A binder for this response regulator receiver from Bacillaceae faces a mixed chemical problem. The target offers a short strand, whose backbone can accept a partner, and helices on which greasy side chains lie among charged ones. Covering the greasy parts means also accommodating the charges beside them.

Target sequence: MKKIQSFVMTEEEMRTLSNSLEYAWKNDNTLDQLERQKVKILLRDLQSQLPAEPCAISNTLTYSEHKIFTLLLKGVTNIEIAKILYISANTVKSHTKSIYNKLGVENRVDLIIKYKNVEGL

Starting minibinder, 88 residues: QNPLFPGGFGFRNYIVDGVVLPVPASMSEKEVRRIVNDPKRWRAAVEASLEISELALRILEKRGKPAAKLARSTRRKIRGQKKWLAAN

Co-folded model of the target and the binder:
Amino acid sequence: MKKIQSFVMTEEEMRTLSNSLEYAWKNDNTLDQLERQKVKILLRDLQSQLPAEPCAISNTLTYSEHKIFTLLLKGVTNIEIAKILYISANTVKSHTKSIYNKLGVENRVDLIIKYKNVEGL
Amino acid sequence: QNPLFPGGFGFRNYIVDGVVLPVPASMSEKEVRRIVNDPKRWRAAVEASLEISELALRILEKRGKPAAKLARSTRRKIRGQKKWLAAN
């Protein structure tokens, strides 16, 4: 019996692939019809696995900021965000300030109220 | 069972004989074992995965630095798939 091990792609890897596929689907003229169909199918499958991203937010926030934004919406504390992302609490605070400025909100409550339905579950 | 792939083709990576193979998340481990233990089906699965991995790598490489880590990982997967196909 052959050894079988399994693992799931990380969210970071899935988002990197999804963003790259979306860019290629929209902009890469070297893809033939079959390749474009494969990209479309992969993109749909990856996006079904990821939390919904607001269109405007994905273009406004950096990748690191988007990871923190998602956790902020779920009510995760800055200390826990730091643990989850393997960064310092001060780095989380700096990114959170940048997120608030970029999205035109003043605090976490405003952020949640404005964007709760966009993130979904 | 992977709840992250609820209704379509998704990804659950299996490592068999040093080869990384993504399969639909809806596919049970029992089904995966049936494919792995059938040499013809296993080879076809590795060939299909290589085709998709090469497309993904081409796209990731065009993205440059933001995708560089995943591109390196994908290159490693492709190298393993090609080595296995050459030996089998």

All structures here are computed models, and every binding outcome is a prediction drawn from them, not a measurement. Each round alters the working design, meaning the best so far, and is compared with it. Changes are always to the binder, and the target's residues are marked as such.

## Round 1: position 60

Choose one label for L60->Y: beneficial, detrimental, or neutral?

Prediction: Detrimental, by a wide margin. L60, in the binder's second helix, rests against target L17. With tyrosine there, the model cannot place the binder reliably. A large, polar-tipped ring may fit poorly where leucine meets leucine. The starting design stays.

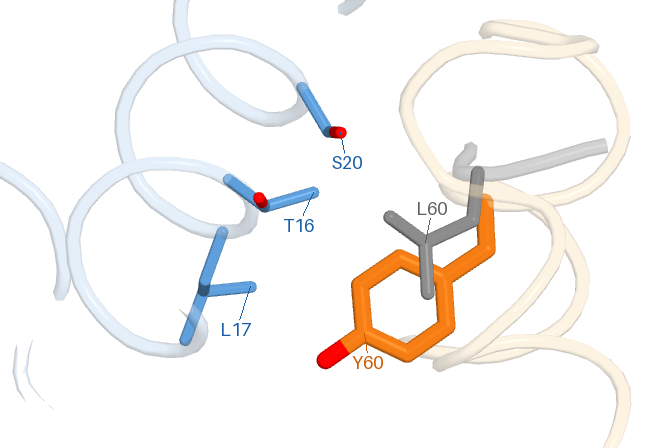
L60->Y near target T16, L17 and S20, with the old side chain gray, the new one orange and the target's residues blue. In every panel, a dashed line is a polar contact in that particular model; the text goes by what most predictions agree on, which may be fewer bonds.

## Round 2: position 13

Verdict on N13->F?

Prediction: Neutral. Position 13, in the binder's first strand, touches target F7 and shares a backbone hydrogen bond with it. Phenylalanine keeps both and reaches target M9, while binder R33 loses its hydrogen bond to the target K2 backbone. The added greasy contact brings no net benefit, and N13 stays.

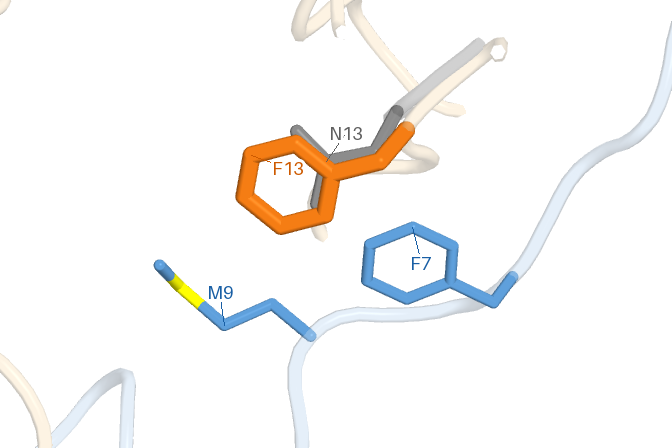
N13->F with target F7 and M9.

## Round 3: position 33

Quick sanity check on R33->E: gain, loss, or wash?

Prediction: A wash. From the first helix, R33 touches target M1 and I4 and hydrogen-bonds to the target K2 backbone. Glutamate retains only the I4 contact, which suggests that the others contribute little. The change is not kept.

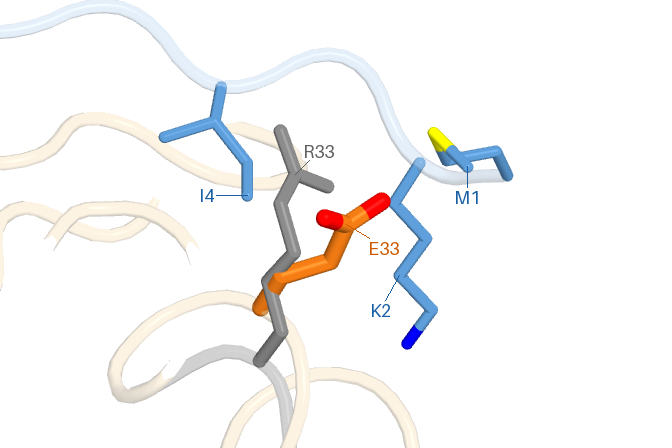
R33->E with target M1, K2 and I4.

## Round 4: positions 4, 13, 58 and 60

Which label fits L4->I + N13->D + R58->D + L60->Q: beneficial, detrimental, or neutral?

Prediction: Strongly detrimental. No dependable complex emerges. Loop residue L4 has no lasting target contact to lose, but the other changes look chemically costly. D13 brings charge beside target F7, D58 puts an acid where arginine paired with target E35, and Q60 offers a polar group to target L17. Blame cannot be divided, and all are discarded.

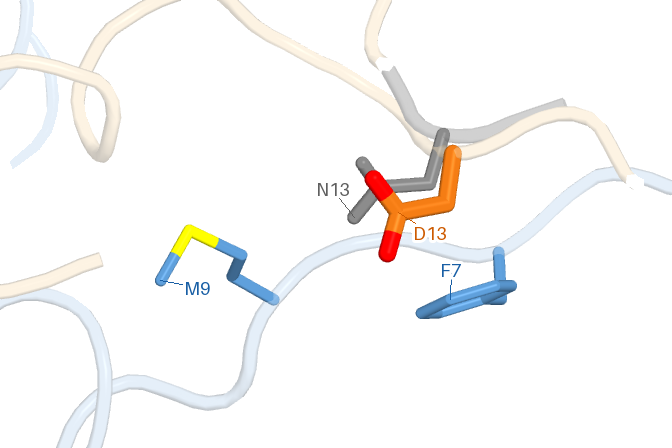
N13->D near target F7 and M9, with the variant laid onto the earlier design's pose.

## Round 5: positions 17 and 67

Verdict on D17->N + A67->I?

Prediction: Severely detrimental. The binder again has no trustworthy placement. Both positions lie in loops: D17 forms a salt bridge with target K2, and A67 grazes target T16 and S20. Asparagine removes the charge and isoleucine may crowd the target helix, so either could be responsible. Neither is kept.

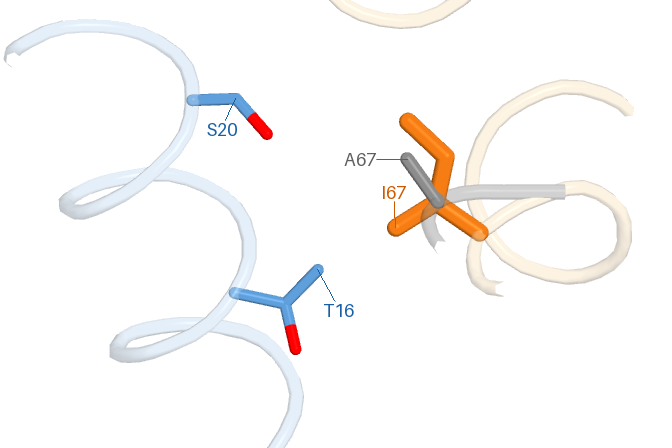
A67->I with target T16 and S20.

## Round 6: positions 16 and 37

Quick check on V16->T + N37->D: gain, loss, or wash?

Prediction: A gain. V16, in the first strand, lies against target K2 and I4. Threonine has a similar shape but carries a hydroxyl, and it hydrogen-bonds to the target K3 backbone. In the first helix, N37 brushes target K2, whereas D37 makes no lasting contact.

The binder also shifts, bringing its F11 onto target M9, A25 onto target Q49 and V36 onto target I4. The new hydrogen bond is a plausible contributor, though neither change is tested alone. Both enter the working design.

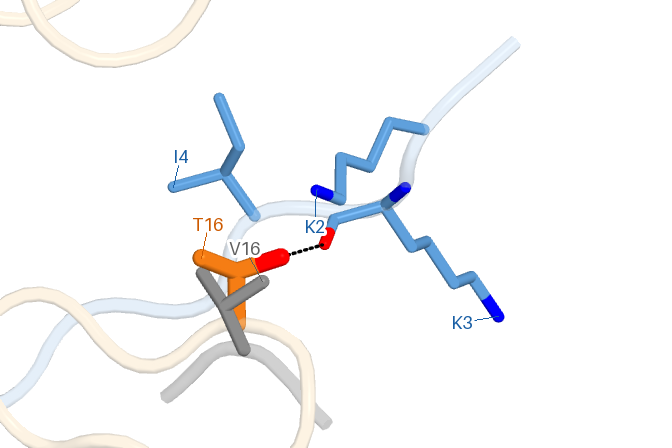
V16->T with target K2, K3 and I4.

## Round 7: positions 5, 10, 13 and 36

Choose one label for F5->M + G10->H + N13->M + V36->L: beneficial, detrimental, or neutral?

Prediction: Detrimental. In the binder's opening loop, F5 covers target M14 and L50, while methionine only skims target Q49. H10 touches target D45 and Q49 but lacks glycine's backbone hydrogen bond to Q49. M13 adds contact with target M9, and L36 stays on target I4.

Binder V20 and A25 also come away from target F7 and Q49, respectively. The losses may outweigh the added packing, and the set is dropped.

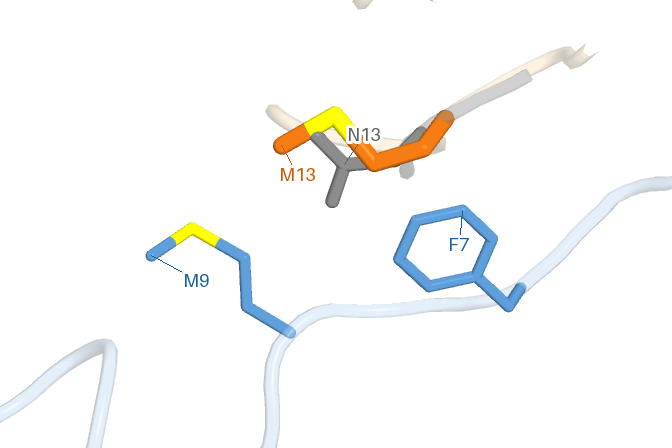
N13->M with target F7 and M9.

## Round 8: positions 9 and 13

Verdict on F9->K + N13->L?

Prediction: Detrimental. Loop residue F9 now only grazes target Q49, and lysine settles more closely against it. L13 keeps the backbone bond to target F7 but not the packing. Binder V20 and A25 again lose their contacts. This round alone cannot separate the changes, and neither is kept.

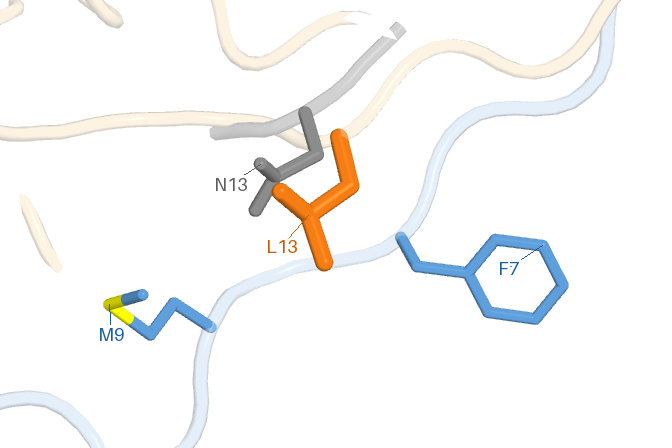
N13->L with target F7 and M9.

## Round 9: position 9

Quick sanity check on F9->K alone: gain, loss, or wash?

Prediction: A loss. Lysine makes only glancing contact with target M14 and Q49. Binder R12 gains contact with target S6, but binder F11 leaves target M14, and V20 and A25 detach as before. In this setting the lysine seems to unsettle packing elsewhere, which could also account for round 8. F9 stays.

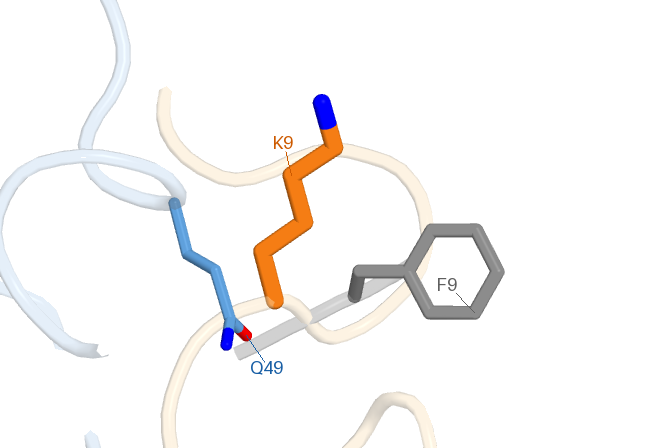
F9->K with target Q49.

## Round 10: position 11

Which label fits F11->L: beneficial, detrimental, or neutral?

Prediction: Neutral. F11, in the first strand, shares a backbone hydrogen bond with target M9 and nestles among target M9, M14, L42 and L46. Leucine preserves most of this, exchanging L42 for target Q49. The patch appears to need a hydrophobic group, not necessarily a ring. F11 is retained.

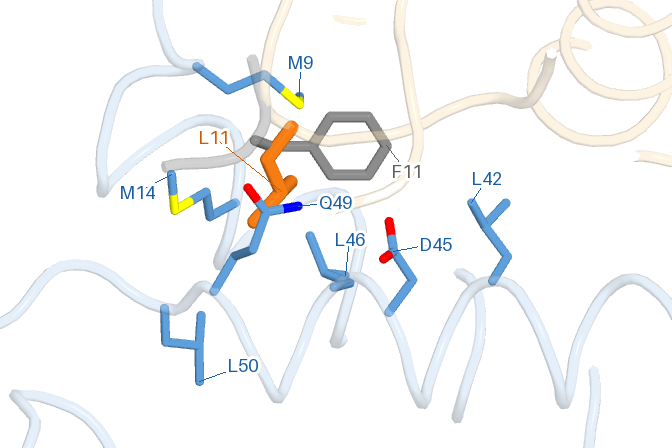
F11->L with target M9, M14, L42, D45, L46, Q49 and L50.

## Round 11: positions 7, 13, 15 and 56

Verdict on G7->S + N13->L + I15->K + A56->I?

Prediction: Beneficial. In the second helix, A56 hardly reaches target L17, whereas isoleucine contacts both L17 and target L42, a natural match for its greasy side chain. L13 lies against target F7 and M9 with its backbone bond intact. K15 gives up isoleucine's contact with target F7 but keeps the backbone bond to target Q5. Loop position 7 has no lasting contact before or after.

Binder A25 leaves target Q49, and L60 loosens from target L17. Better hydrophobic filling may explain the improvement, but no change is isolated. All four join the working design.

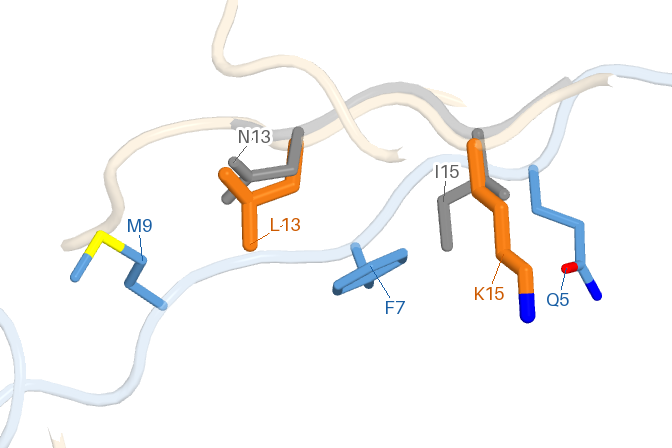
N13->L + I15->K with target Q5, F7 and M9.

## Round 12: position 9

Quick check on F9->K in this working design: gain, loss, or wash?

Prediction: A gain. Where F9 skims target Q49, K9 hydrogen-bonds through its backbone to target D45. Binder G10 gains backbone bonds to target D45 and S48, and P6 meets target L42, although F11 loses its backbone bond to target M9.

The benefit seems to come from a rearranged loop, since no lysine salt bridge appears. The same change is unfavorable in round 9, so its value depends on the surrounding sequence. K9 is carried forward.

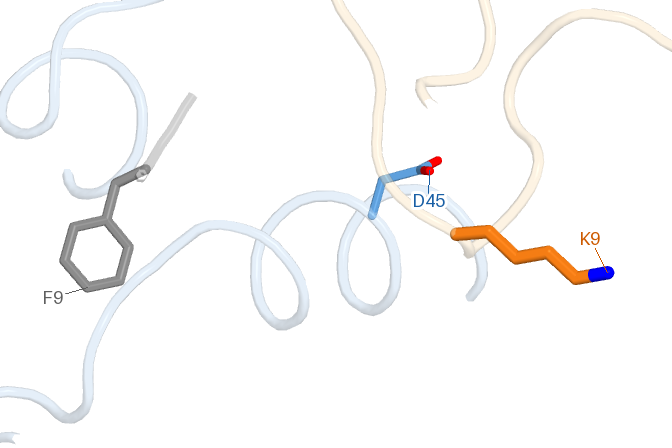
F9->K near target D45, with the old binder laid onto the new pose.

## Round 13: positions 6, 36, 52 and 70

Choose one label for P6->I + V36->A + I52->V + L70->I: beneficial, detrimental, or neutral?

Prediction: Detrimental. I6 keeps proline's contacts with target I41 and L42. A36 trades packing on target K2 and I4 for a backbone bond to K2. In the second helix, V52 holds target L42 but loses target K38. In the third, I70 keeps target E13 but loses target T16 and L17.

Binder I56 also leaves target L17. Smaller or differently branched side chains probably cover the surface less well, and the set is dropped.

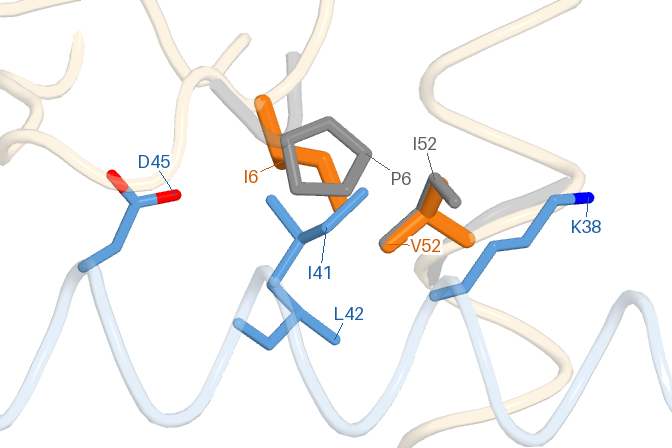
P6->I + I52->V with target K38, I41, L42 and D45.

## Round 14: position 7

Verdict on S7->G?

Prediction: Detrimental. In the rearranged loop, S7 hydrogen-bonds to target D45 through both backbone and side chain. Glycine makes no lasting contact, the backbone bonds from binder G8 and K9 to that aspartate vanish, and P6 leaves target L42. Serine, idle at the interface when introduced, now appears to hold the loop in place. It stays.

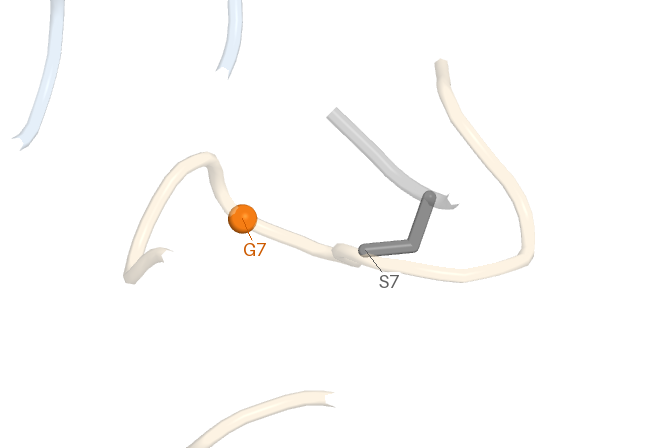
S7->G, with the old binder laid onto the new pose and no target residue close enough to be drawn.

## Round 15: positions 33 and 52

Quick sanity check on R33->E + I52->Y: gain, loss, or wash?

Prediction: A loss. E33 again keeps only target I4, and Y52 touches target K38 and L42 just as isoleucine does. R33->E is neutral in round 3, so suspicion falls on tyrosine, but that test used an earlier design and the contacts do not settle it. Neither is kept.

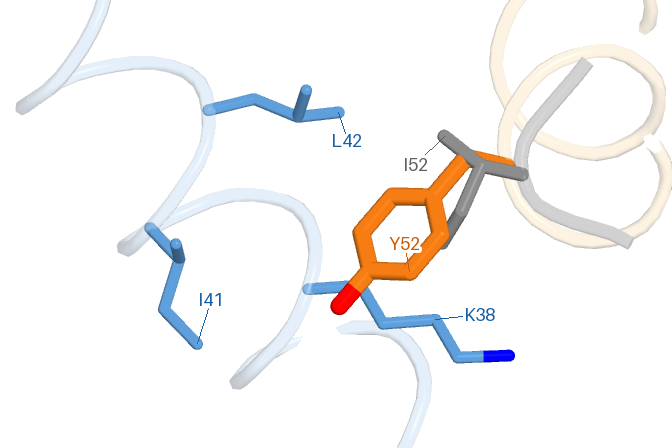
I52->Y with target K38, I41 and L42.

## Round 16: positions 9, 58, 63 and 69

Which label fits K9->N + R58->F + R63->K + K69->R: beneficial, detrimental, or neutral?

Prediction: Heavily detrimental. N9 preserves the backbone bond to target D45, and position 69, in the third helix, has no lasting contact either way. The visible losses are in the second helix. F58 swaps the salt bridge with target E35 for contact with target L31, while K63 keeps target S20 but loses target Y23. The missing arginines are likely causes, though untested singly. The set is dropped.

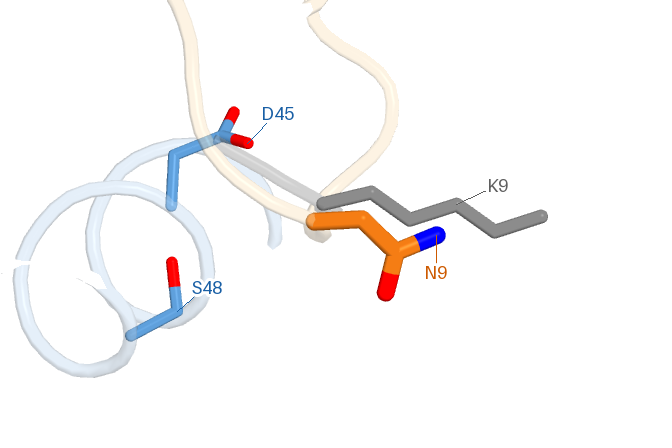
K9->N with target D45 and S48.

## Round 17: positions 7, 58, 60 and 63

Verdict on S7->N + R58->T + L60->K + R63->S?

Prediction: Detrimental, and greatly so. The model finds no reliable arrangement. The changes remove the serine hydroxyl at target D45, the charge that pairs with target E35, and the long side chain across target S20 and Y23. They also put a charge where L60 lightly touches target L17 and S20. Any of these could matter, and the working design stands.

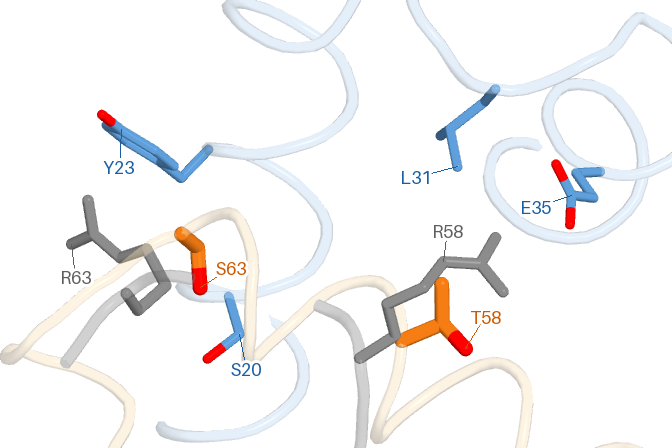
R63->S + R58->T with target S20, Y23, L31 and E35.

## The resulting design

The best design comes from round 12 and carries G7->S + F9->K + N13->L + I15->K + V16->T + N37->D + A56->I. It is predicted to bind far better than the start, with a confidently modelled interface.

Its sequence: QNPLFPSGKGFRLYKTDGVVLPVPASMSEKEVRRIVDDPKRWRAAVEASLEISELILRILEKRGKPAAKLARSTRRKIRGQKKWLAAN

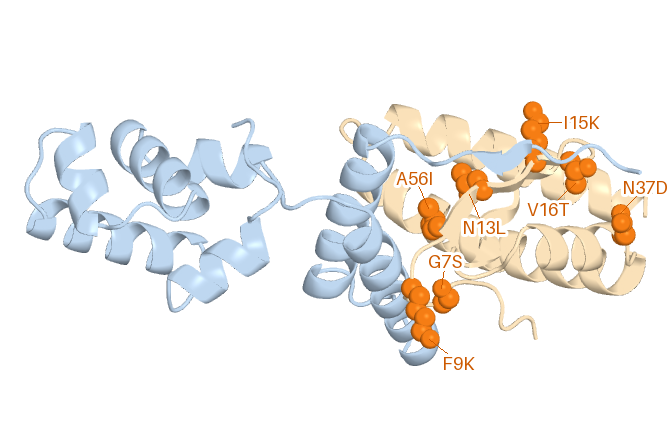
The whole final complex, with the target pale blue, the binder pale orange and the side chains that differ from the start as orange spheres.

## What does this target want from a binder?

The predictions favor a strand that pairs through binder positions 13 and 15 with the backbone of target F7 and Q5. Beside it, T16 offers a hydroxyl to the target K3 backbone and D17 an acid to target K2. Position 11 suits phenylalanine or leucine against target M9 and L46.

At target D45, they favor a loop presenting backbone hydrogen bonds from positions 7 to 10, supported by serine at 7. Lysine at 9 helps only in the later sequence setting.

Along the target's helices, they favor aliphatic side chains at binder 52, 55, 56, 59, 60 and 70, over a surface that includes target L17, L21 and L42. Around these, binder E51, R58 and K62 pair with target K38, E35 and D28, and R63 lies on target Y23. Support for most of these comes from modelled contacts or grouped changes.

The clearest things to avoid are tyrosine at 60 and, once the loop engages target D45, glycine at 7. Every variant replacing L60 or R58 is predicted to fare far worse, and sets that trim or enlarge I52 also lose ground. Extra contact alone, as with phenylalanine at 13, does not guarantee better predicted binding.